# Fitting a nanobody to an acidic helical surface

How does a protein grip a surface where carboxylates sit beside greasy side chains? The charges are costly to take out of water, while the leucines and methionine among them prefer to be covered. That is the problem posed by our target, an Hpt domain-containing protein from a Calditrichota bacterium.

Here is the target sequence: MEIQSILDREELFERLDNDYELLQELIEMFLEDYPSLVSEIESAVASKNSENLKIAAHTLKGSVGNFCAQGAFDAAFVLEQCGSKNDFSQIDVQLVQLRREMEQVETALKALAEEL

And here is the starting nanobody: EVQLLESGGGLVQAGDSLRLSCAASGRSPSFAANGWFRQAPGKEREFVAAILRSGRYTYYADSVKGRFTISRDNAKNTVYLQMNSLKPEDTAIYYCAAIKYPNLEGIGSPGSYDYWGQGTQVTVSS

The two are predicted to dock like this:
Amino acid sequence: MEIQSILDREELFERLDNDYELLQELIEMFLEDYPSLVSEIESAVASKNSENLKIAAHTLKGSVGNFCAQGAFDAAFVLEQCGSKNDFSQIDVQLVQLRREMEQVETALKALAEEL
Amino acid sequence: EVQLLESGGGLVQAGDSLRLSCAASGRSPSFAANGWFRQAPGKEREFVAAILRSGRYTYYADSVKGRFTISRDNAKNTVYLQMNSLKPEDTAIYYCAAIKYPNLEGIGSPGSYDYWGQGTQVTVSS
Repeated sequence: MEIQSILDREELFERLDNDYELLQELIEMFLEDYPSLVSEIESAVASKNSENLKIAAHTLKGSVGNFCAQGAFDAAFVLEQCGSKNDFSQIDVQLVQLRREMEQVETALKALAEEL
Repeated sequence: EVQLLESGGGLVQAGDSLRLSCAASGRSPSFAANGWFRQAPGKEREFVAAILRSGRYTYYADSVKGRFTISRDNAKNTVYLQMNSLKPEDTAIYYCAAIKYPNLEGIGSPGSYDYWGQGTQVTVSS
């Protein structure tokens, strides 16, 4: 059953063939790494560096995609598009949305790691 | 800037072994994954092997499984590819590569790798 949540847990476990040790390693790496990646996005926005924004957002999109976190994936994709189009007109709104999604993903991943 | 440097290539006979090394220099971050790719003349670059940050998870192309072993020494910031039972078909330039942040869907895809070495030639004569 695919009930919408922060993480699509059924898809996530199926994708990892129920390798819970691998999942724990991925969670640990993500929690360690993602703050730096968000900071790279924020720095690219502050300097209006469209190429760096595209690259950093693309990377975050892939990282959250590992966890089937659709909301965060979509928020990162929107920022990637902002970079690709050199369009900073709505960037503050999109950053707020990204931060909200990342907070939710962090909370969900910590809870999941505790269950494992 | 992060720089990756391969070493250990050379000319060997079929059946021999070689060990490639990939050292990271500069202010490199802790990579999520390291990989080896190879490119034979006139062919596309192909995946050989990858290893995750902890060293516990490894991935291999079918053509090298059982013959090649990827490993890492985090204290030396170095990744190795042990190549045993070499065949003429293994002749190629071997590239080490690294992924900064984890993305397992692309572990076998060159486009997923952020950093690349210059390559080292491996030639296996019959």

Every structure and binding effect here is predicted from computer models, and none is measured. Numbering runs sequentially along each chain, without an antibody scheme.

Two binder loops make the initial interface. In CDR2, R53 pairs with target E32 and D33, S54 and R56 engage target E25, and Y57 lies against target L22 and its acidic neighbors. In CDR3, K100 and Y101 reach target E40, P102 rests on target M29, and L104 covers target L22 and L26. Each step mutates the binder's best version so far, the current lead.

## Step 1

Set against the starting design, R56->Y, Y101->S and L104->V are predicted to be far worse. The original side chains supply a salt bridge to target E25, a hydrogen bond to E40 and packing against several leucines. The mutant cannot be placed reliably on the target, so we cannot say which change matters most.

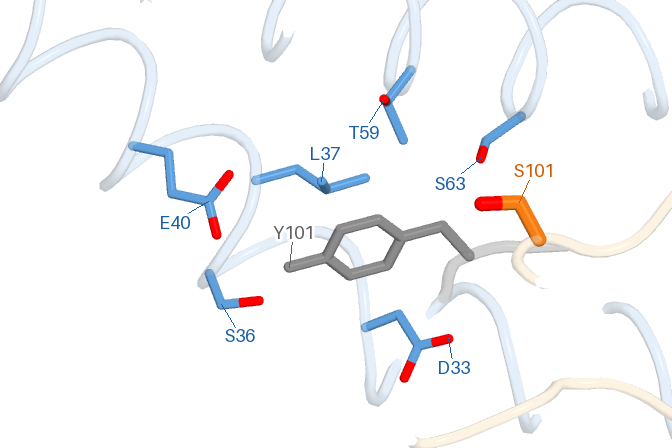
Y101->S near target D33, L37, E40 and T59, with the old side chain gray, the new one orange and the target's residues blue. These views use one predicted model apiece and draw its polar contacts as dashes; the text counts only contacts that most of the models share.

## Step 2

Relative to the current lead, K100->R and P102->A seem in the model to favor complex formation. The arginine only grazes target D33 and S36, where lysine pairs with E40. Alanine keeps the backbone hydrogen bond to target N66 but gives up S63 and M29. These contacts don't explain the gain. Both mutations go forward.

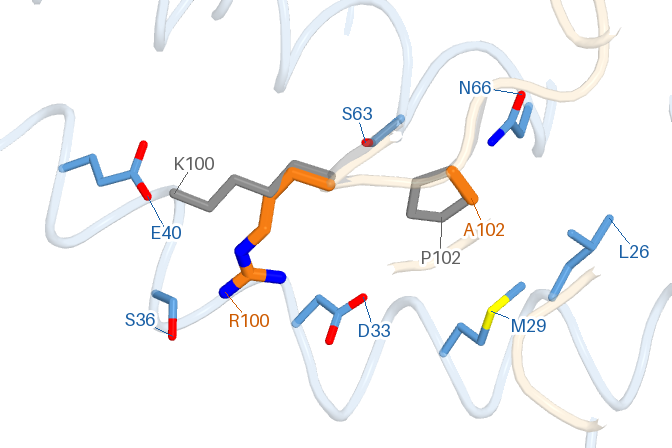
P102->A and K100->R, with target M29, D33, E40 and N66.

## Step 3

The short version for Y101->H with S112->E: better predicted binding. Histidine keeps tyrosine's packing against target D33, L37 and T59, without the hydrogen bond to E40. Glutamate turns an idle CDR3 position into a partner for target H58, adding packing and a hydrogen bond. That extra foothold may help, though the two effects aren't separated. We keep both.

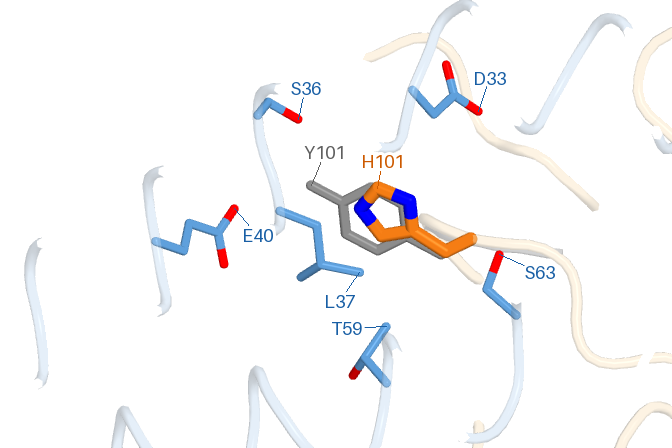
Y101->H among target D33, L37, E40 and T59.

## Step 4

R53->S, S54->G and A102->G, compared with the current lead, compute as far worse. Position 53 loses its salt bridges to target E32 and D33, and position 54 its hydrogen bonds to target E25. Binder G102 still bonds to target N66, so the stripped CDR2 is the likelier cause. The lead stands.

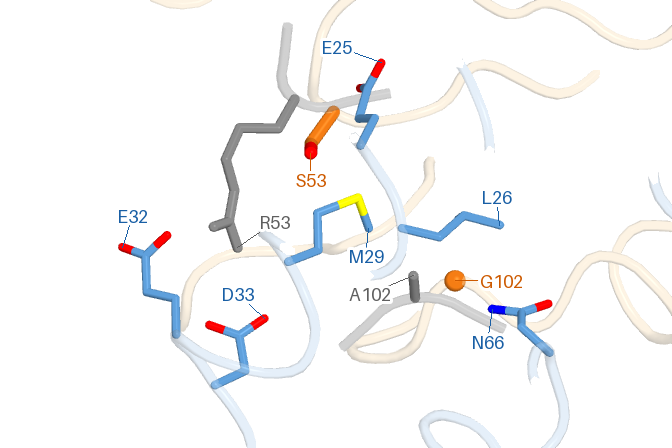
A102->G and R53->S, with target M29, E32, D33 and N66.

## Step 5

Relative to the current lead, A32->F and Y57->V are predicted to disfavor the complex. The CDR1 phenylalanine gains packing against target L26 and M29, but valine keeps only target L22, abandoning D19 and E21. Several CDR3 contacts also disappear. The new hydrophobic contact apparently cannot repay those losses, and we keep neither mutation.

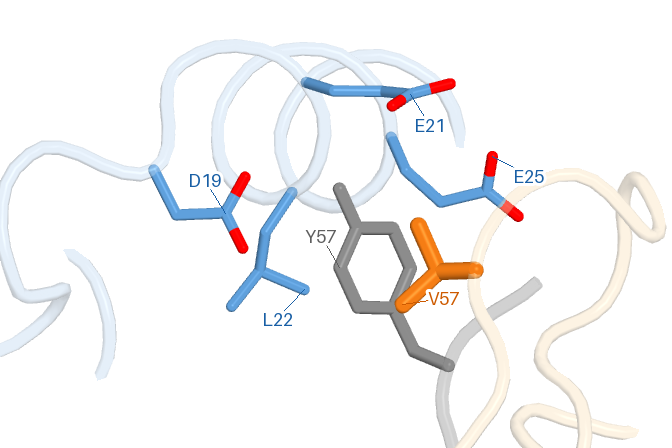
Y57->V beside target D19, E21, L22 and E25.

## Step 6

For L52->Y with R53->P, the short version is much worse expected binding. Tyrosine reaches target L22 and L26, and proline still touches M29. But proline has no charge to offer target E32 and D33, and it constrains the backbone; either could hurt. Both mutations are dropped.

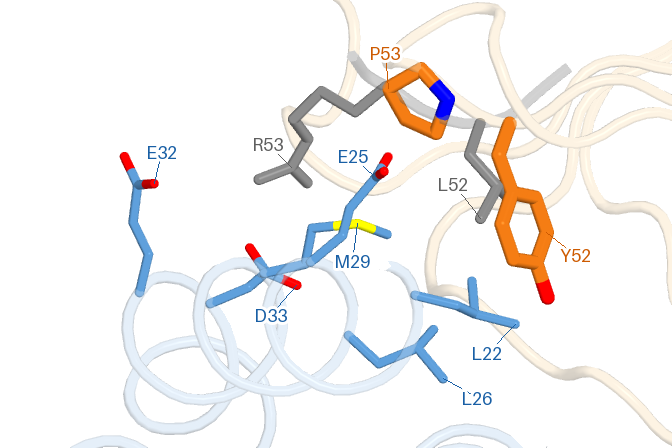
L52->Y and R53->P facing target L22, L26, M29, E32 and D33.

## Step 7

Against the current lead, R53->G with R56->K is predicted to be far worse. Glycine forfeits target M29, E32 and D33, while lysine only brushes target E21, the salt-bridge partner of binder R56 in this comparison. Losing ion pairs along this acidic stretch is a plausible cause, and the lead is unchanged.

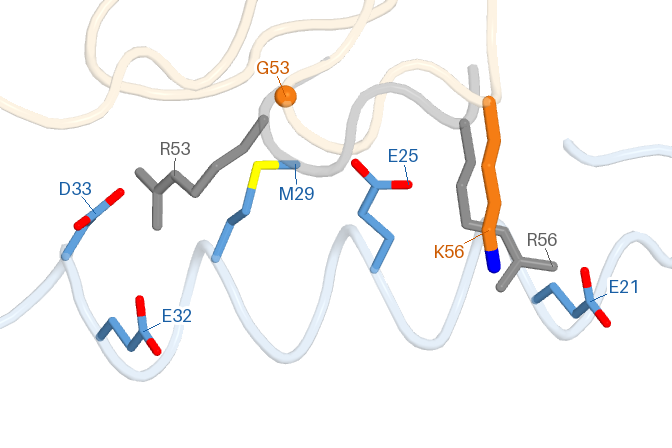
R53->G and R56->K, with target E21, E25, E32 and D33.

## Step 8

Relative to the current lead, S54->G, Y57->N and H101->Y seem to strongly disfavor the modelled complex. Tyrosine regains its hydrogen bond to target E40. In CDR2, however, glycine removes the hydroxyl that bonds to target E25, and asparagine, though it reaches E25, leaves D19 and E21. Those losses may dominate, and nothing is kept.

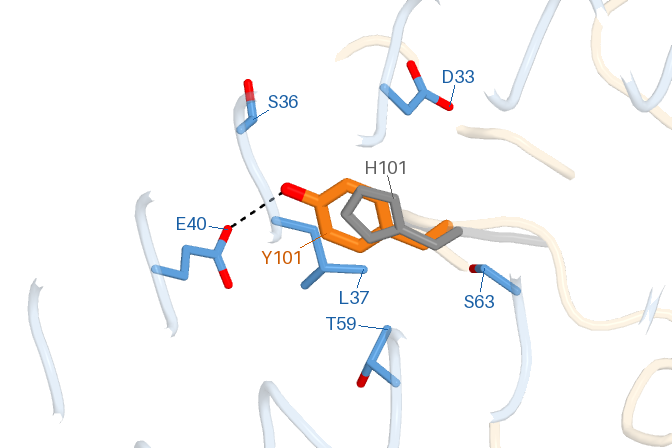
H101->Y near target D33, L37, E40 and T59.

## Step 9

In brief, R100->S with L104->R gives much worse predicted binding. Binder R100, now modelled pairing with target E40, loses that salt bridge. At 104, arginine gives up packing against target L26 and the backbone hydrogen bond to N66. A charge probably suits that leucine patch poorly. We discard the pair.

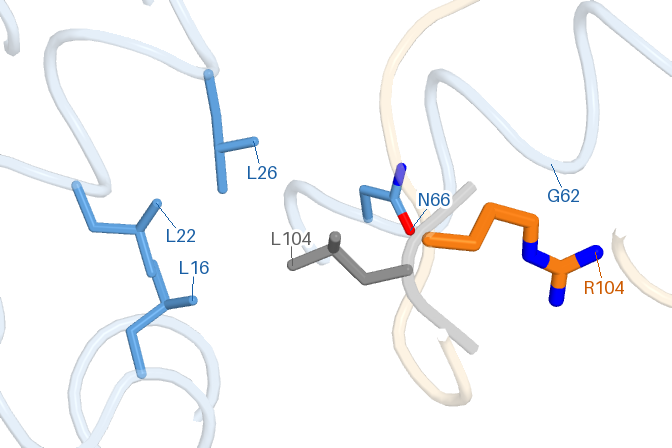
L104->R beside target L16, L22, L26 and N66.

## Step 10

S30->N, Y57->F and I99->M, set against the current lead, compute as better. Phenylalanine loses tyrosine's hydrogen bonds but lays its ring against target E21, L22 and E25, suggesting that the hydroxyl is dispensable. Binder R53 gains a backbone hydrogen bond to target E25. Binder N30 hardly reaches target E32, and M99 makes no lasting contact. Credit remains shared, and all three go forward.

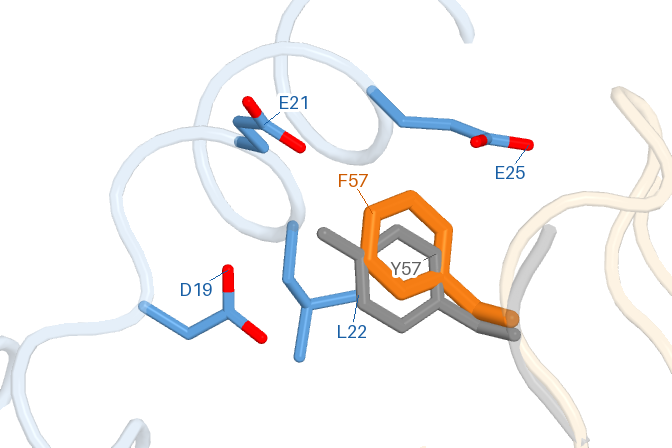
Y57->F with target D19, E21, L22 and E25.

## Step 11

Relative to the current lead, L52->Y and E105->P are predicted to strongly disfavor association. Tyrosine turns glancing contacts into packing across target L22, E25, L26 and M29, while proline loses a faint touch on N66. Elsewhere, hydrogen bonds to target E25 and H58 vanish. Perhaps bulk or stiffness displaces the loops. The lead stays.

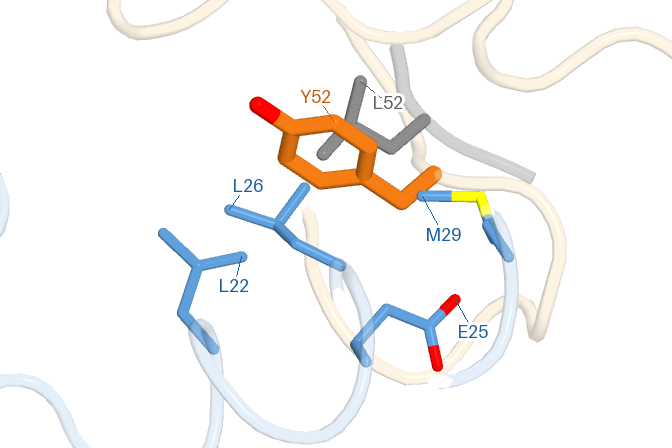
L52->Y against target L22, E25, L26 and M29.

## Step 12

The short version for N30->H, R56->Q and H101->R: worse expected binding. Binder H30 makes no steady contact, and glutamine loses the salt bridge to target E25. Binder R101 finds hydrogen bonds to target D33 and S36 but leaves L37. The exchange seems unprofitable, and none is retained.

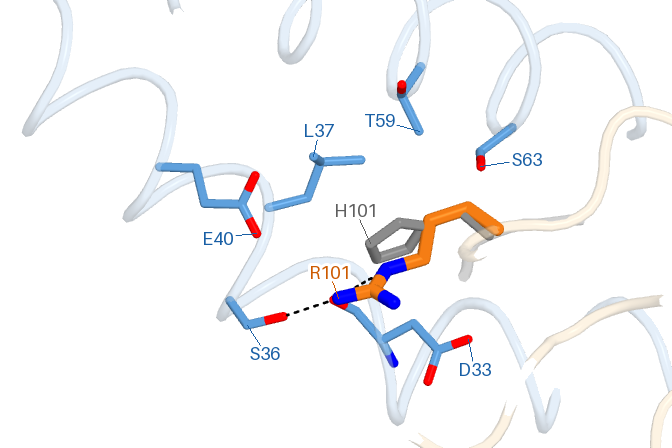
H101->R among target D33, S36, L37 and T59.

## Step 13

Compared with the current lead, L52->V with L104->V is modelled as far worse. Binder V52 rests against target E25, but V104 holds only target L22, losing L26 and the hydrogen bond to N66. Valine is still hydrophobic, so reach and shape probably matter. We keep both leucines.

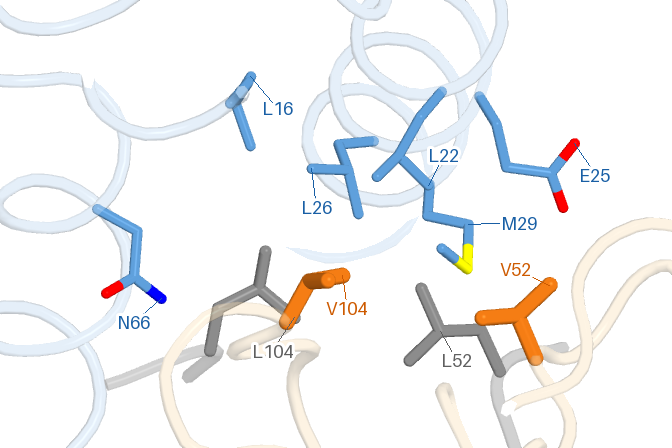
L104->V and L52->V, with target L22, E25, L26 and N66.

## Step 14

Relative to the current lead, S54->W and F57->W appear to disfavor the computed complex. Binder W54 spreads over target E25, E28 and M29 but sacrifices serine's side-chain hydrogen bond. Binder W57, despite its size, retains only target L22. Larger rings may simply fit less well, and both are set aside.

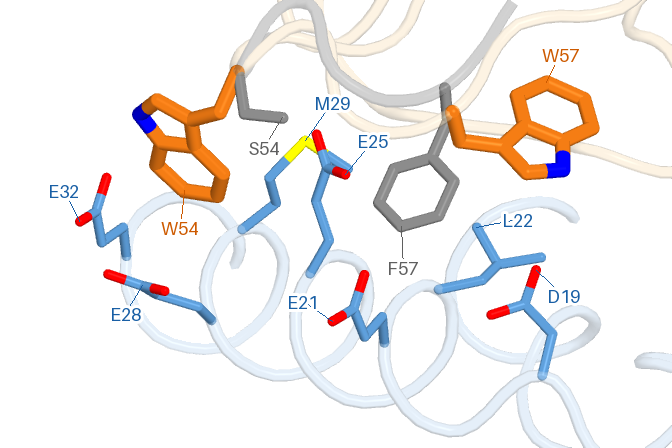
S54->W and F57->W near target E21, L22, E25, E28 and M29.

## Step 15

In short, R56->Q, R100->G and H101->R give worse predicted binding. Positions 56 and 100 lose their salt bridges to target E25 and E40. The new arginine takes over target E40 but no longer packs against D33. Relocating one charge apparently doesn't make up for removing two, so the lead holds.

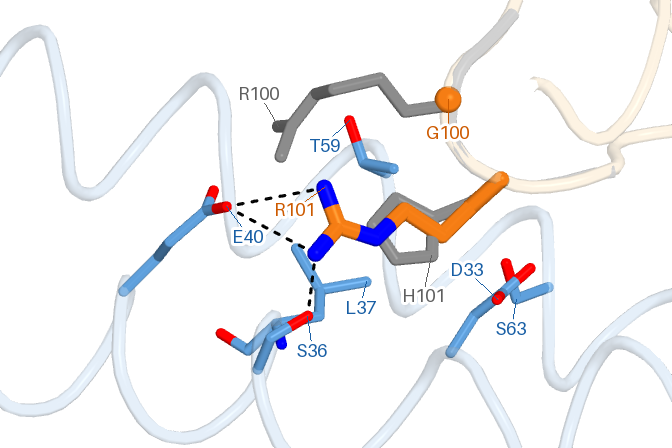
H101->R and R100->G, with target D33, S36, L37 and E40.

## Step 16

H101->Y with E112->S, against the current lead, is predicted to be worse. This undoes step 3: tyrosine recovers target E40, while serine lets go of target H58. The two steps agree in favoring histidine and glutamate together, without isolating either, and that pair stays.

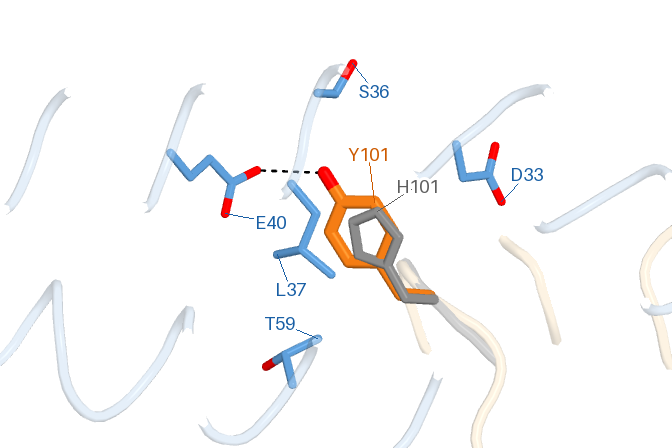
H101->Y beside target D33, L37, E40 and T59.

## Step 17

Relative to the current lead, H101->Y, A102->L and E112->S seem in the model to disfavor complex formation. Again tyrosine gains target E40 and serine loses H58. Leucine adds packing against target M29, while binder R100 switches from target E40 to D33. The added contact does not rescue the other two mutations, and none is kept.

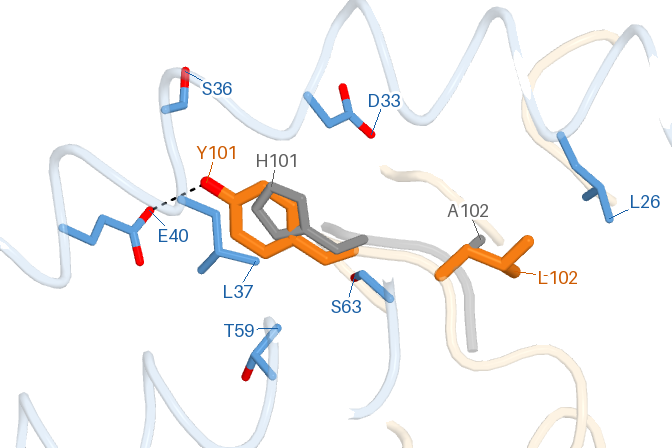
H101->Y and A102->L, with target L26, D33, L37 and E40.

## What this target wants

The best design is the lead from step 10, carrying S30->N, Y57->F, I99->M, K100->R, Y101->H, P102->A and S112->E. It is predicted to bind far better than the start, with a confidently modelled interface.

Here is its sequence: EVQLLESGGGLVQAGDSLRLSCAASGRSPNFAANGWFRQAPGKEREFVAAILRSGRFTYYADSVKGRFTISRDNAKNTVYLQMNSLKPEDTAIYYCAAMRHANLEGIGSPGEYDYWGQGTQVTVSS

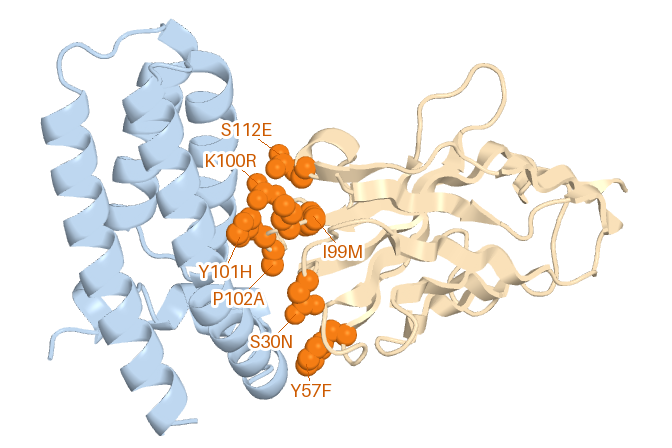
The final complex, with the target pale blue, the binder pale orange and side chains that differ from the start as orange spheres.

Because mutations always come in groups, preferences at single positions are inferences. In CDR2, the predictions favor arginine at 53 for target E32 and D33, and serine at 54 and arginine at 56 for target E25. A phenyl ring at 57 covers target E21, L22 and E25.

In CDR3, they favor a positive charge at 100 near target E40, a small residue at 102 whose backbone meets target N66, and leucine at 104 over target L22 and L26. Histidine at 101, against target D33, L37 and T59, goes with glutamate at 112, against target H58.

The predictions argue against removing the arginines, shortening or charging position 104, and losing the ring at 57. They also discourage extra bulk at 32, 52, 54 or 102: designs that gain packing there while surrendering established contacts all fare worse.